Side-chain changes in a minibinder against a bacterial synthase

The target is 2-C-methyl-D-erythritol 2,4-cyclodiphosphate synthase from Clostridium botulinum.

Target sequence: MRIGLGYDVHKLVENRPLIIGGVTIPHDKGLLGHSDADVLVHAIMDALLGAAALGDIGKHFPDSDKNFKNISSLLLLSKVKDLINKEGYKIVNIDCTIIAQKPKMLYHIDAMKKNICKCLKLDNNMLNIKATTEEGLGFTGKEEGISANAICLLD

Starting binder sequence: MEKEFEKQLKDLIFLAGKIKDEEEKEYMKRIAKKVLETGDYGKYQNNPEAFVRVFLLSFARANPEYKDLIDKVEEAKDSEEAIKIIKEKAKQ

The predicted pose of the binder on its target:
């Protein structure tokens, strides 16, 4: 069995949609990135790649490759699933935390789980997603960005 | 497009008022009021219907009474139909 850890952060900017876990959430800002900047999905991708010792997102989907501009991060997640399966690994479980001051994530978690579990072919109880604020502290608490952590177990 | 979506934005503000979580209610009202007052849909400027649909889905997720309508809102032909689906439930 192998563990992996993923962490990602994206800046909140005007004139971008806010997409987290494949869910578009109404907000006056969205996350900046080359893809759709889905910080939760990116953290999961890095956890999976890390557990398989395949590097990180940047190795497999570099920002210099224009084929990935504005691409759905769920599509990239599906490609990561194929990579770890090709190495002979299976996902046992995934645990996640979204760190955001606003908007409130609680109401969107079930939809995020649905999207990610469908993408990874996981039973609903194999993925857990949590959310927390930063108590108004630092860049996440001041609404300058959103971050996410993910941990996974591969077999 | 402007007058049609002005009415829809007013409907969104009304619906947001039904959210029981006071913090979420005020947040959702603020988002819709800002668009109504400025006419600035930001990313959705060329597709206001998408803004309305995203808003209604978020509203339904925040209101247990409306969770069973999420699939119908996603499958609605346009934002006017999506609002109608939600408002019919609100009358019950």
């Amino acid at each position: 069995m192998r563990i992996g850890l993923g962490y990602d952060v994206h800046k909140l900017v005007e004139n971008r949609p806010l997409i987290i876990g494949g869910v578009t959430i109404p907000h006056d800002k969205g996350l900046l990135g080359h893809s759709d900047a889905d910080v939760l999905v990116h953290a999961i991708m890095d956890a999976l790649l890390g557990a398989a010792a395949l590097g990180d997102i940047g190795k497999h989907f570099p920002d210099s490759d224009k084929n990935f501009k504005n691409i759905s991060s769920l599509l990239l997640l599906s490609k990561v699933k194929d990579l770890i399966n090709k190495e002979g690994y299976k996902i046992v479980n995934i645990d996640c935390t979204i760190i955001a001051q606003k908007p409130k994530m609680l109401y969107h978690i079930d939809a995020m789980k649905k999207n990610i579990c469908k993408c990874l072919k996981l039973d609903n109880n194999m993925l857990n997603i949590k959310a927390t604020t930063e108590e108004g502290l630092g860049f996440t608490g001041k609404e300058e960005g959103i971050s996410a952590n993910a941990i996974c177990l591969l077999d | 497009m402007e007058k049609e979506f002005e009415k829809q934005l007013k409907d969104l503000i009304f619906l947001a008022g039904k959210i029981k979580d006071e913090e979420e209610k005020e947040y959702m009202k603020r988002i819709a009021k800002k668009v109504l007052e400025t006419g600035d849909y930001g990313k959705y400027q060329n597709n206001p219907e998408a803004f309305v649909r995203v808003f209604l889905l978020s509203f339904a997720r925040a209101n247990p009474e409306y969770k069973d309508l999420i699939d119908k809102v996603e499958e609605a032909k346009d934002s006017e139909e999506a609002i109608k689906i939600i408002k019919e439930k609100a009358k019950q």

All structures here, and all gains and losses in binding, are computed predictions rather than measurements.

The first step makes two changes in helix 2 of the starting binder, Y27M and K34H. Y27 hydrogen-bonds to the target's H27 and P26 backbone and rests against its H27 and P103, while K34 forms a salt bridge with target D28. The variant is predicted to bind far worse, and the start remains the running best. No reliable placement emerges, perhaps because methionine lacks the hydroxyl and histidine is mostly uncharged.

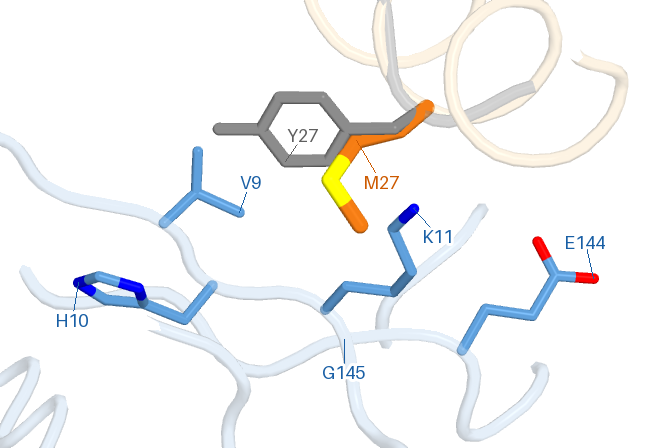
Y27M with the old binder overlaid on the new pose, showing the old side chain in gray, the new in orange, and target V9, H10, K11 and E144 in blue. These views use one predicted model apiece and draw its polar contacts as dashes; some don't hold up in repeat predictions, and the text doesn't count them.

L56I and A62D both fall in helix 3. L56 has no lasting contact with the target, whereas A62 lies against target Y107. The pair ranks far lower and is dropped. Its position on the target is uncertain, though a carboxylate pressed against an aromatic ring would plausibly be costly.

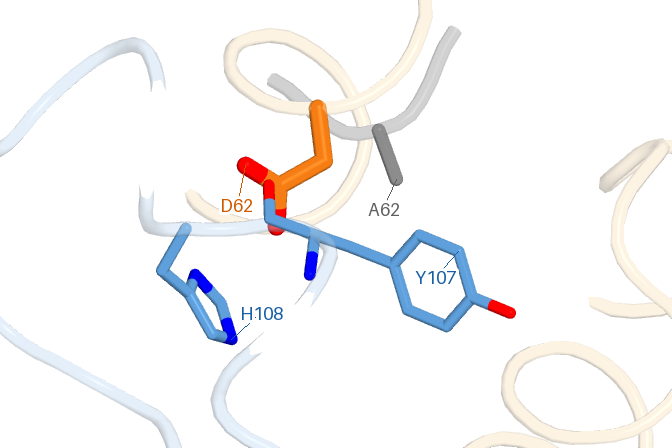
A62D with target Y107 and H108, the old binder overlaid on the new pose.

Next come E24R in helix 2 and S58I in helix 3, replacing residues that touch target Y107 and P26, respectively. The modelled interaction gets much weaker, and neither change is kept. Without a dependable structure, charge reversal and crowding by isoleucine are both possible causes.

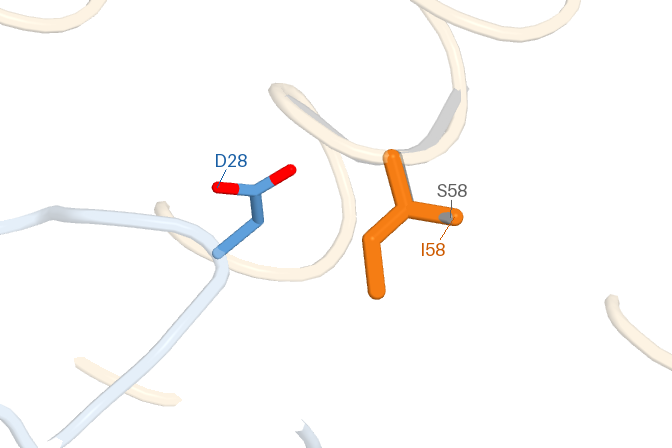
S58I with target D28, the old binder overlaid on the new pose.

E23D shortens a helix 2 glutamate that pairs with target K102 and K104, and K67Y replaces a helix 4 lysine that grazes target D110. This variant is expected to be a weaker binder and is set aside. Aspartate may reach the lysines less easily, but the modelled arrangement is too uncertain to show it.

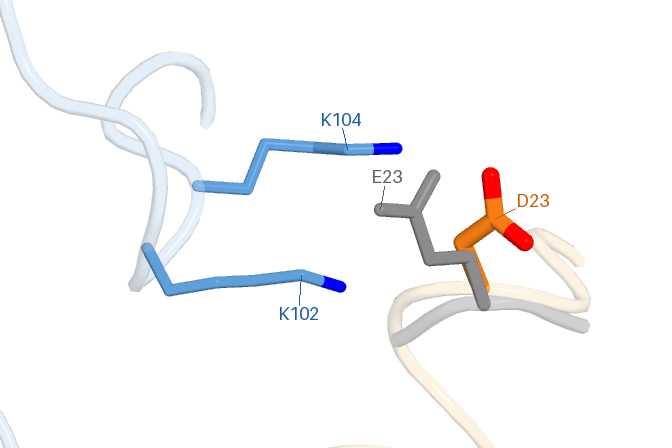
E23D with target K102 and K104.

Y27L is tried with V54I. The tyrosine meets the target's P26, H27 and P103, and V54, in helix 3, sits against its T24 and P26. Together the changes are predicted to be very harmful, so the start stands. The binder finds no convincing position; lost hydrogen bonds or the extra bulk at 54 could be responsible.

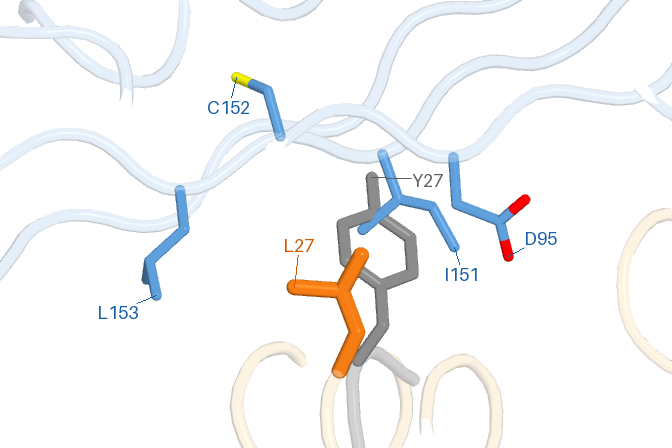
Y27L with target D95, I151, C152 and L153, the old binder overlaid on the new pose.

Another step combines D21W with Y27N. Besides the tyrosine, it removes a loop aspartate that forms a salt bridge with target K104 and both touches and hydrogen-bonds to target Y107. The variant ranks far below the start and is discarded. Its placement is unreliable, possibly because two sets of polar contacts are disturbed at once.

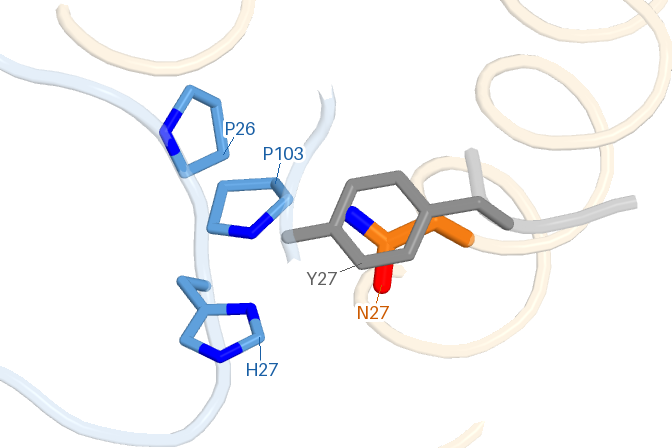
Y27N with target P26, H27 and P103.

Y27N is then paired with E26K, at the neighbouring helix 2 position, where the glutamate has no regular target partner. Predicted binding is worse, and the running best is unchanged. Again there is no trustworthy structure, and the effects of the two changes cannot be separated.

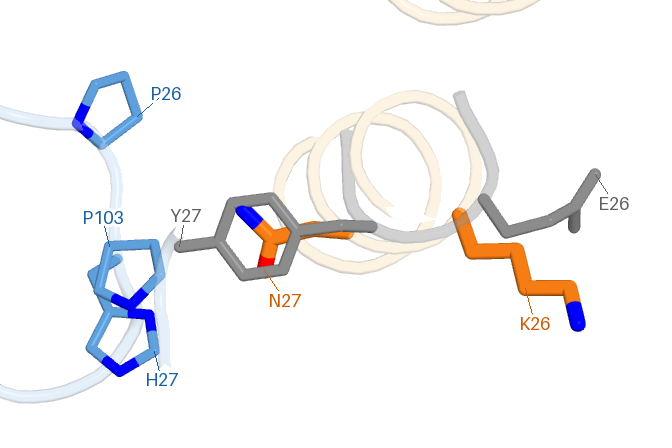
Y27N and E26K with target P26, H27 and P103.

D21W and R61W put tryptophans in place of the aspartate that holds target K104 and Y107 and a helix 3 arginine lying against target Y107 and H108. The variant ranks about level with the start and is not adopted. The binder sits differently, however, with W21 on target L74 and C119, and W61 among target R16, P17, I19, S35, D36 and N70. The tie therefore says little about whether the original site tolerates either tryptophan.

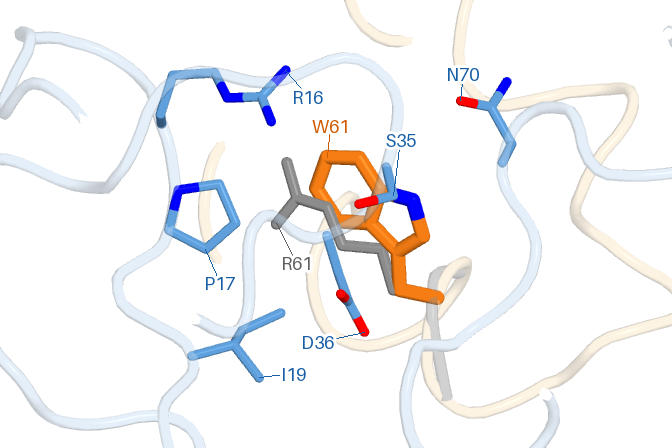
R61W with target R16, P17, I19, S35, D36 and N70, the old binder overlaid on the new pose.

I31L alters a helix 2 residue resting on target H27, and K43G removes a loop side chain lying against target R16 and P17. The modelled interaction gets much stronger, making this the running best. L31 touches target P26 as well as H27. G43 only skims the surface, but its neighbour Y44 now settles against target P17 and T24. Leucine may fit the target loop better, while glycine may give Y44 room and relieve repulsion from target R16. Neither change can be credited alone.

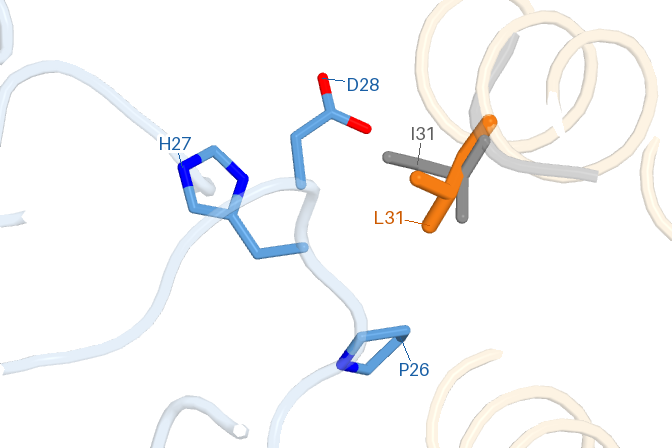
I31L with target P26, H27 and D28.

On this background, S58A and A62I change the helix 3 residues facing target P26 and Y107, respectively. The pair is predicted to be slightly helpful and is carried forward. Both positions keep their partners, perhaps with a better nonpolar match. Binder R61 leaves target Y107 and hydrogen-bonds to the target's T24 backbone. Binder E24 also gains contact with target K104, while Y44 loses target T24.

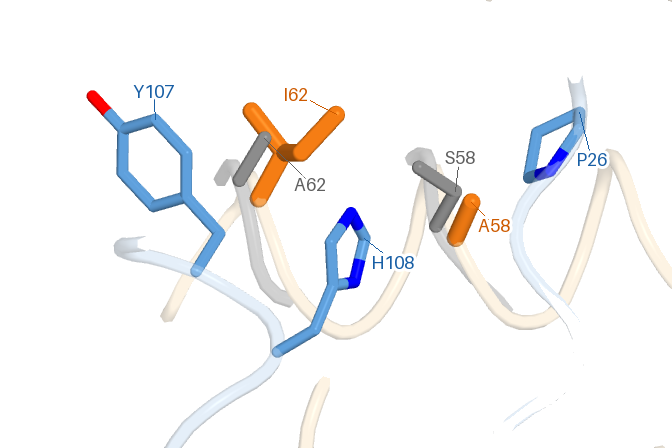
S58A and A62I with target P26, Y107 and H108.

A50K alone adds a charge at a helix 3 position with no persistent target contact. It is predicted to be harmless but no help, and is not retained. The lysine finds no partner either, which probably explains the indifference. Elsewhere, Y44 regains target T24, D21 stops leaning on target Y107, and binder R30 loses its salt bridge to target D28.

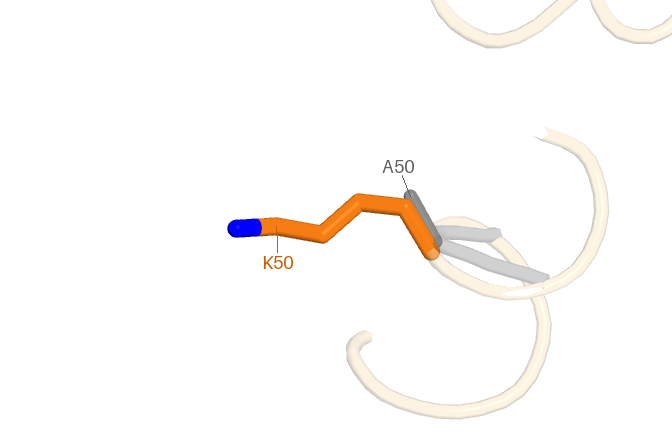
A50K, with no target residue near enough to be drawn.

Y27S removes the tyrosine that hydrogen-bonds to target P26 and H27, while G42N adds a side chain at a loop position brushing target N15. The ranking hardly moves, and the running best stays. S27 makes no lasting contact, but N42 hydrogen-bonds to the target's H27 backbone and touches its D28. Binder D21 and E24 shift contacts from target Y107 toward K104, and the R30 salt bridge is lost. The new contacts may offset the losses, or the tyrosine may matter little here.

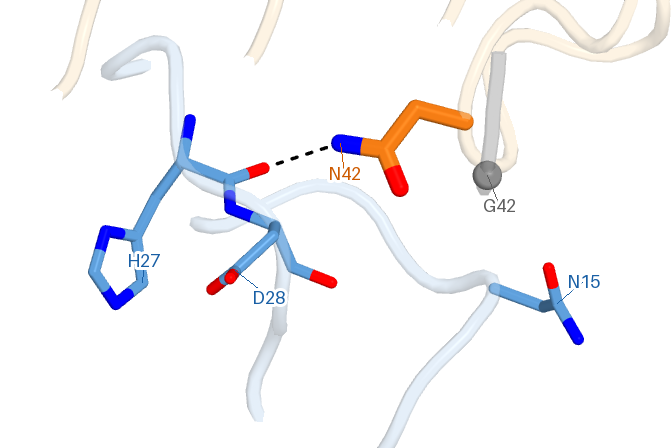
G42N with target N15, H27 and D28.

Y27M replaces the same tyrosine, now alongside K67A, which trims the lysine grazing target D110. Predicted binding is about the same, and neither change is kept. M27 makes only glancing contact with target P26, and A67 has no steady partner. Binder R30 and K34 both lose their salt bridges to target D28, while E23 comes against target K104. This background appears able to do without the tyrosine's hydrogen bonds.

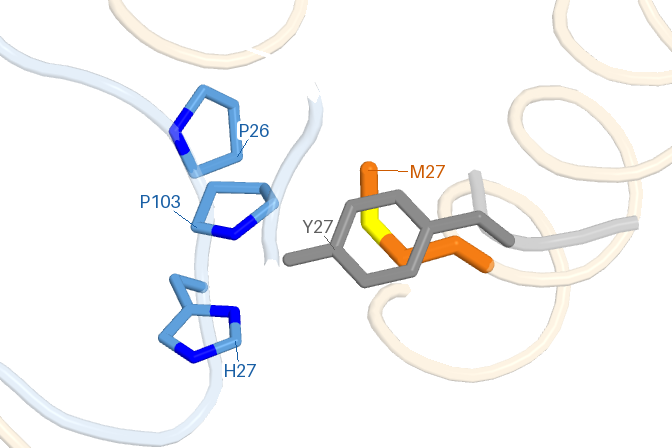
Y27M with target P26, H27 and P103.

A50K returns with F55M, also in helix 3. A50 has no regular partner, and F55 only just reaches target P26. The variant ranks slightly higher and becomes the running best. K50 still has no partner, but M55 fits against target P26, while binder M28 loses that proline and D21 eases off the ring of target Y107. Since A50K alone was neutral, the flexible methionine is the likelier source of the small gain.

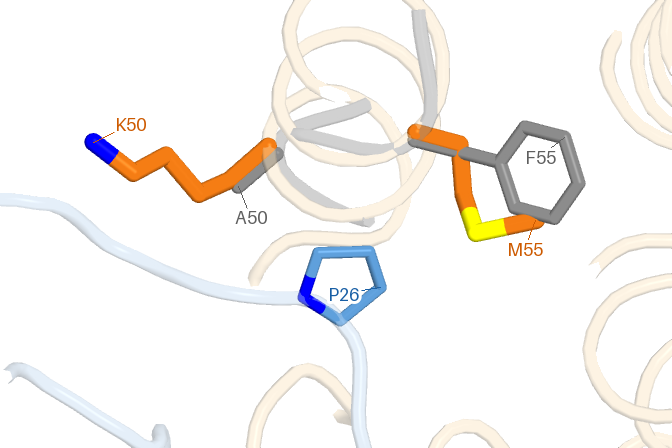
F55M and A50K with target P26.

Y27N is now made by itself. In the running best, the tyrosine hydrogen-bonds to the target's H27 and P26 backbone and touches its P103. The result is expected to be a stronger binder, and the change is kept. N27 merely brushes target P26, so its own contacts do not explain the gain. Binder D21 returns to the ring of target Y107, and E23 gains a salt bridge to target K104, suggesting that a smaller residue lets this end of helix 2 settle. The earlier Y27N variants carried second changes and lacked the improvements since adopted, either of which could explain their lower ranks.

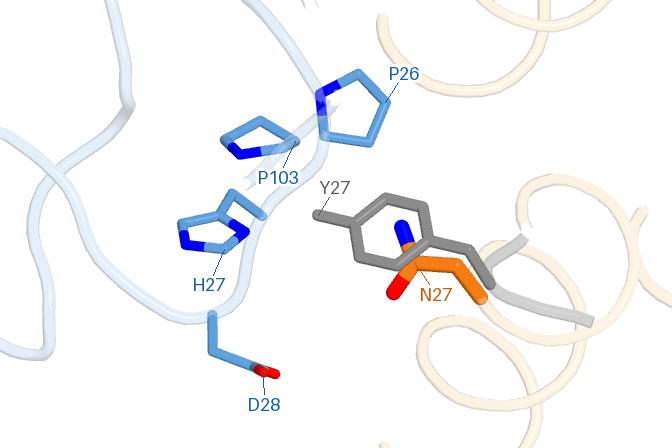
Y27N with target P26, H27, D28 and P103.

R61V replaces the arginine that now hydrogen-bonds to the target's T24 backbone and H108 and lies along that histidine. The change is predicted to be harmful and is rejected. Valine touches only target Y107; D21 no longer rests on that ring, and binder D71 loses a salt bridge to target K114. A short nonpolar side chain probably cannot link the target's loop and helix as arginine does.

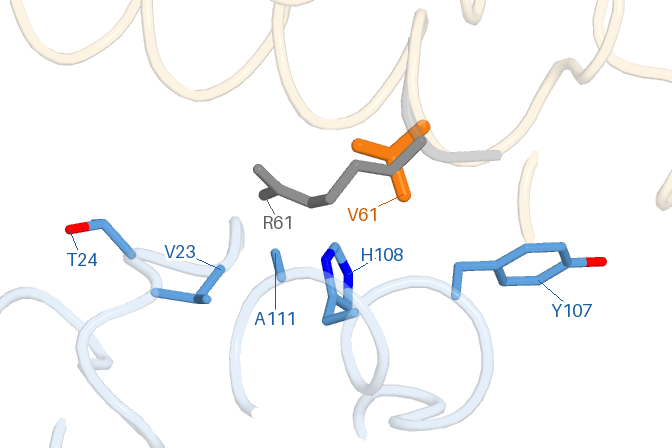
R61V with target V23, T24, Y107, H108 and A111.

R30H and V54Y change a helix 2 arginine paired with target D28 and the valine spanning target T24 and P26. The modelled interaction gets weaker, leaving the running best in place. H30 offers the aspartate a hydrogen bond instead of a salt bridge, and Y54 keeps only target T24. Either the lost charge pairing or the lost proline contact could account for the decline.

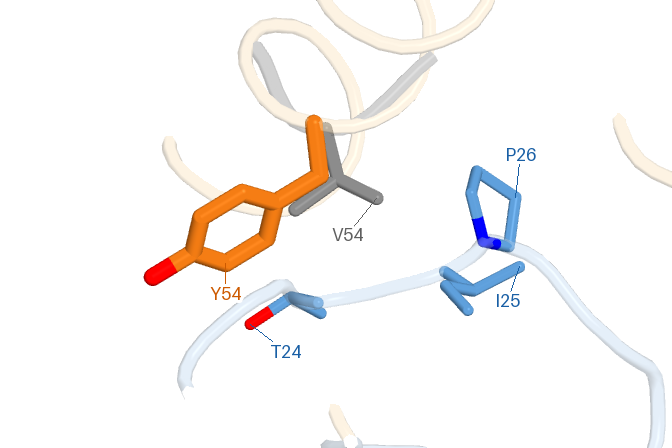
V54Y with target T24, I25 and P26.

Y44M replaces the loop tyrosine lying on target P17 and T24, and V54N puts a polar group where valine meets target T24 and P26. The variant is predicted to bind worse and is not kept. M44 retains only target P17 and N54 only target T24. R61 also loses its backbone hydrogen bond, and D21 its packing against target Y107. Thinner coverage of the target's loops is a likely cause, though the share of each change is unknown.

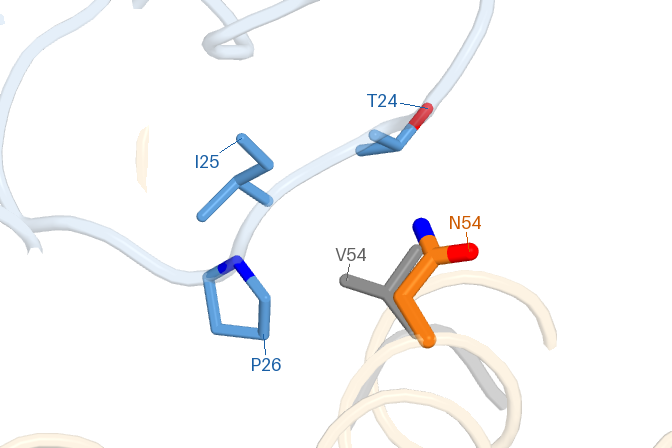
V54N with target T24, I25 and P26.

The best design overall carries Y27N, I31L, K43G, A50K, F55M, S58A and A62I. It ranks far above the start, and its interface is predicted with confidence.

Its sequence: MEKEFEKQLKDLIFLAGKIKDEEEKENMKRLAKKVLETGDYGGYQNNPEKFVRVMLLAFARINPEYKDLIDKVEEAKDSEEAIKIIKEKAKQ

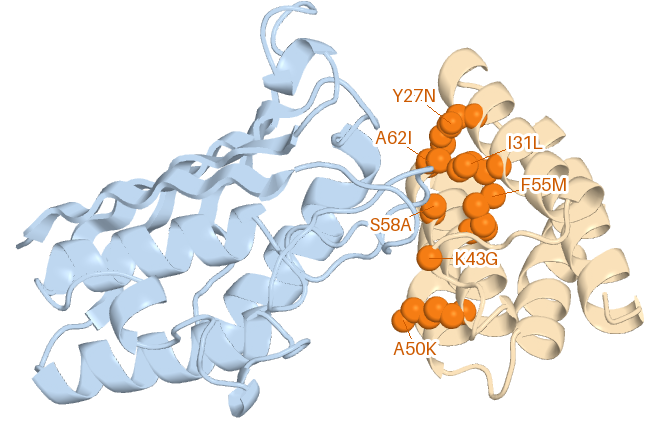
The whole final complex, with the target pale blue, the binder pale orange, and side chains that differ from the start as orange spheres.

The predictions favor a binder that surrounds target P26 with small or medium nonpolar side chains, here L31, V54, M55 and A58. Beside them, aromatic Y44 covers target P17 and T24, with glycine preceding it, and hydrophobic I62 meets target Y107. Position 61 favors a long hydrogen-bond donor, arginine, that reaches both the target's T24 backbone and H108. Complementary charges complete the interface: binder D21 and E23 with target K104, R30 with target D28, and D71 with target K114.

At binder position 27, asparagine is favored over tyrosine once the other changes are present, despite touching the target less. The clearest thing to avoid is shortening R61 to valine. With less certainty, because each came with a second change, the predictions also disfavor aspartate at 62 or 23, isoleucine at 58, arginine at 24, histidine at 30, methionine at 44, and larger or polar replacements for V54.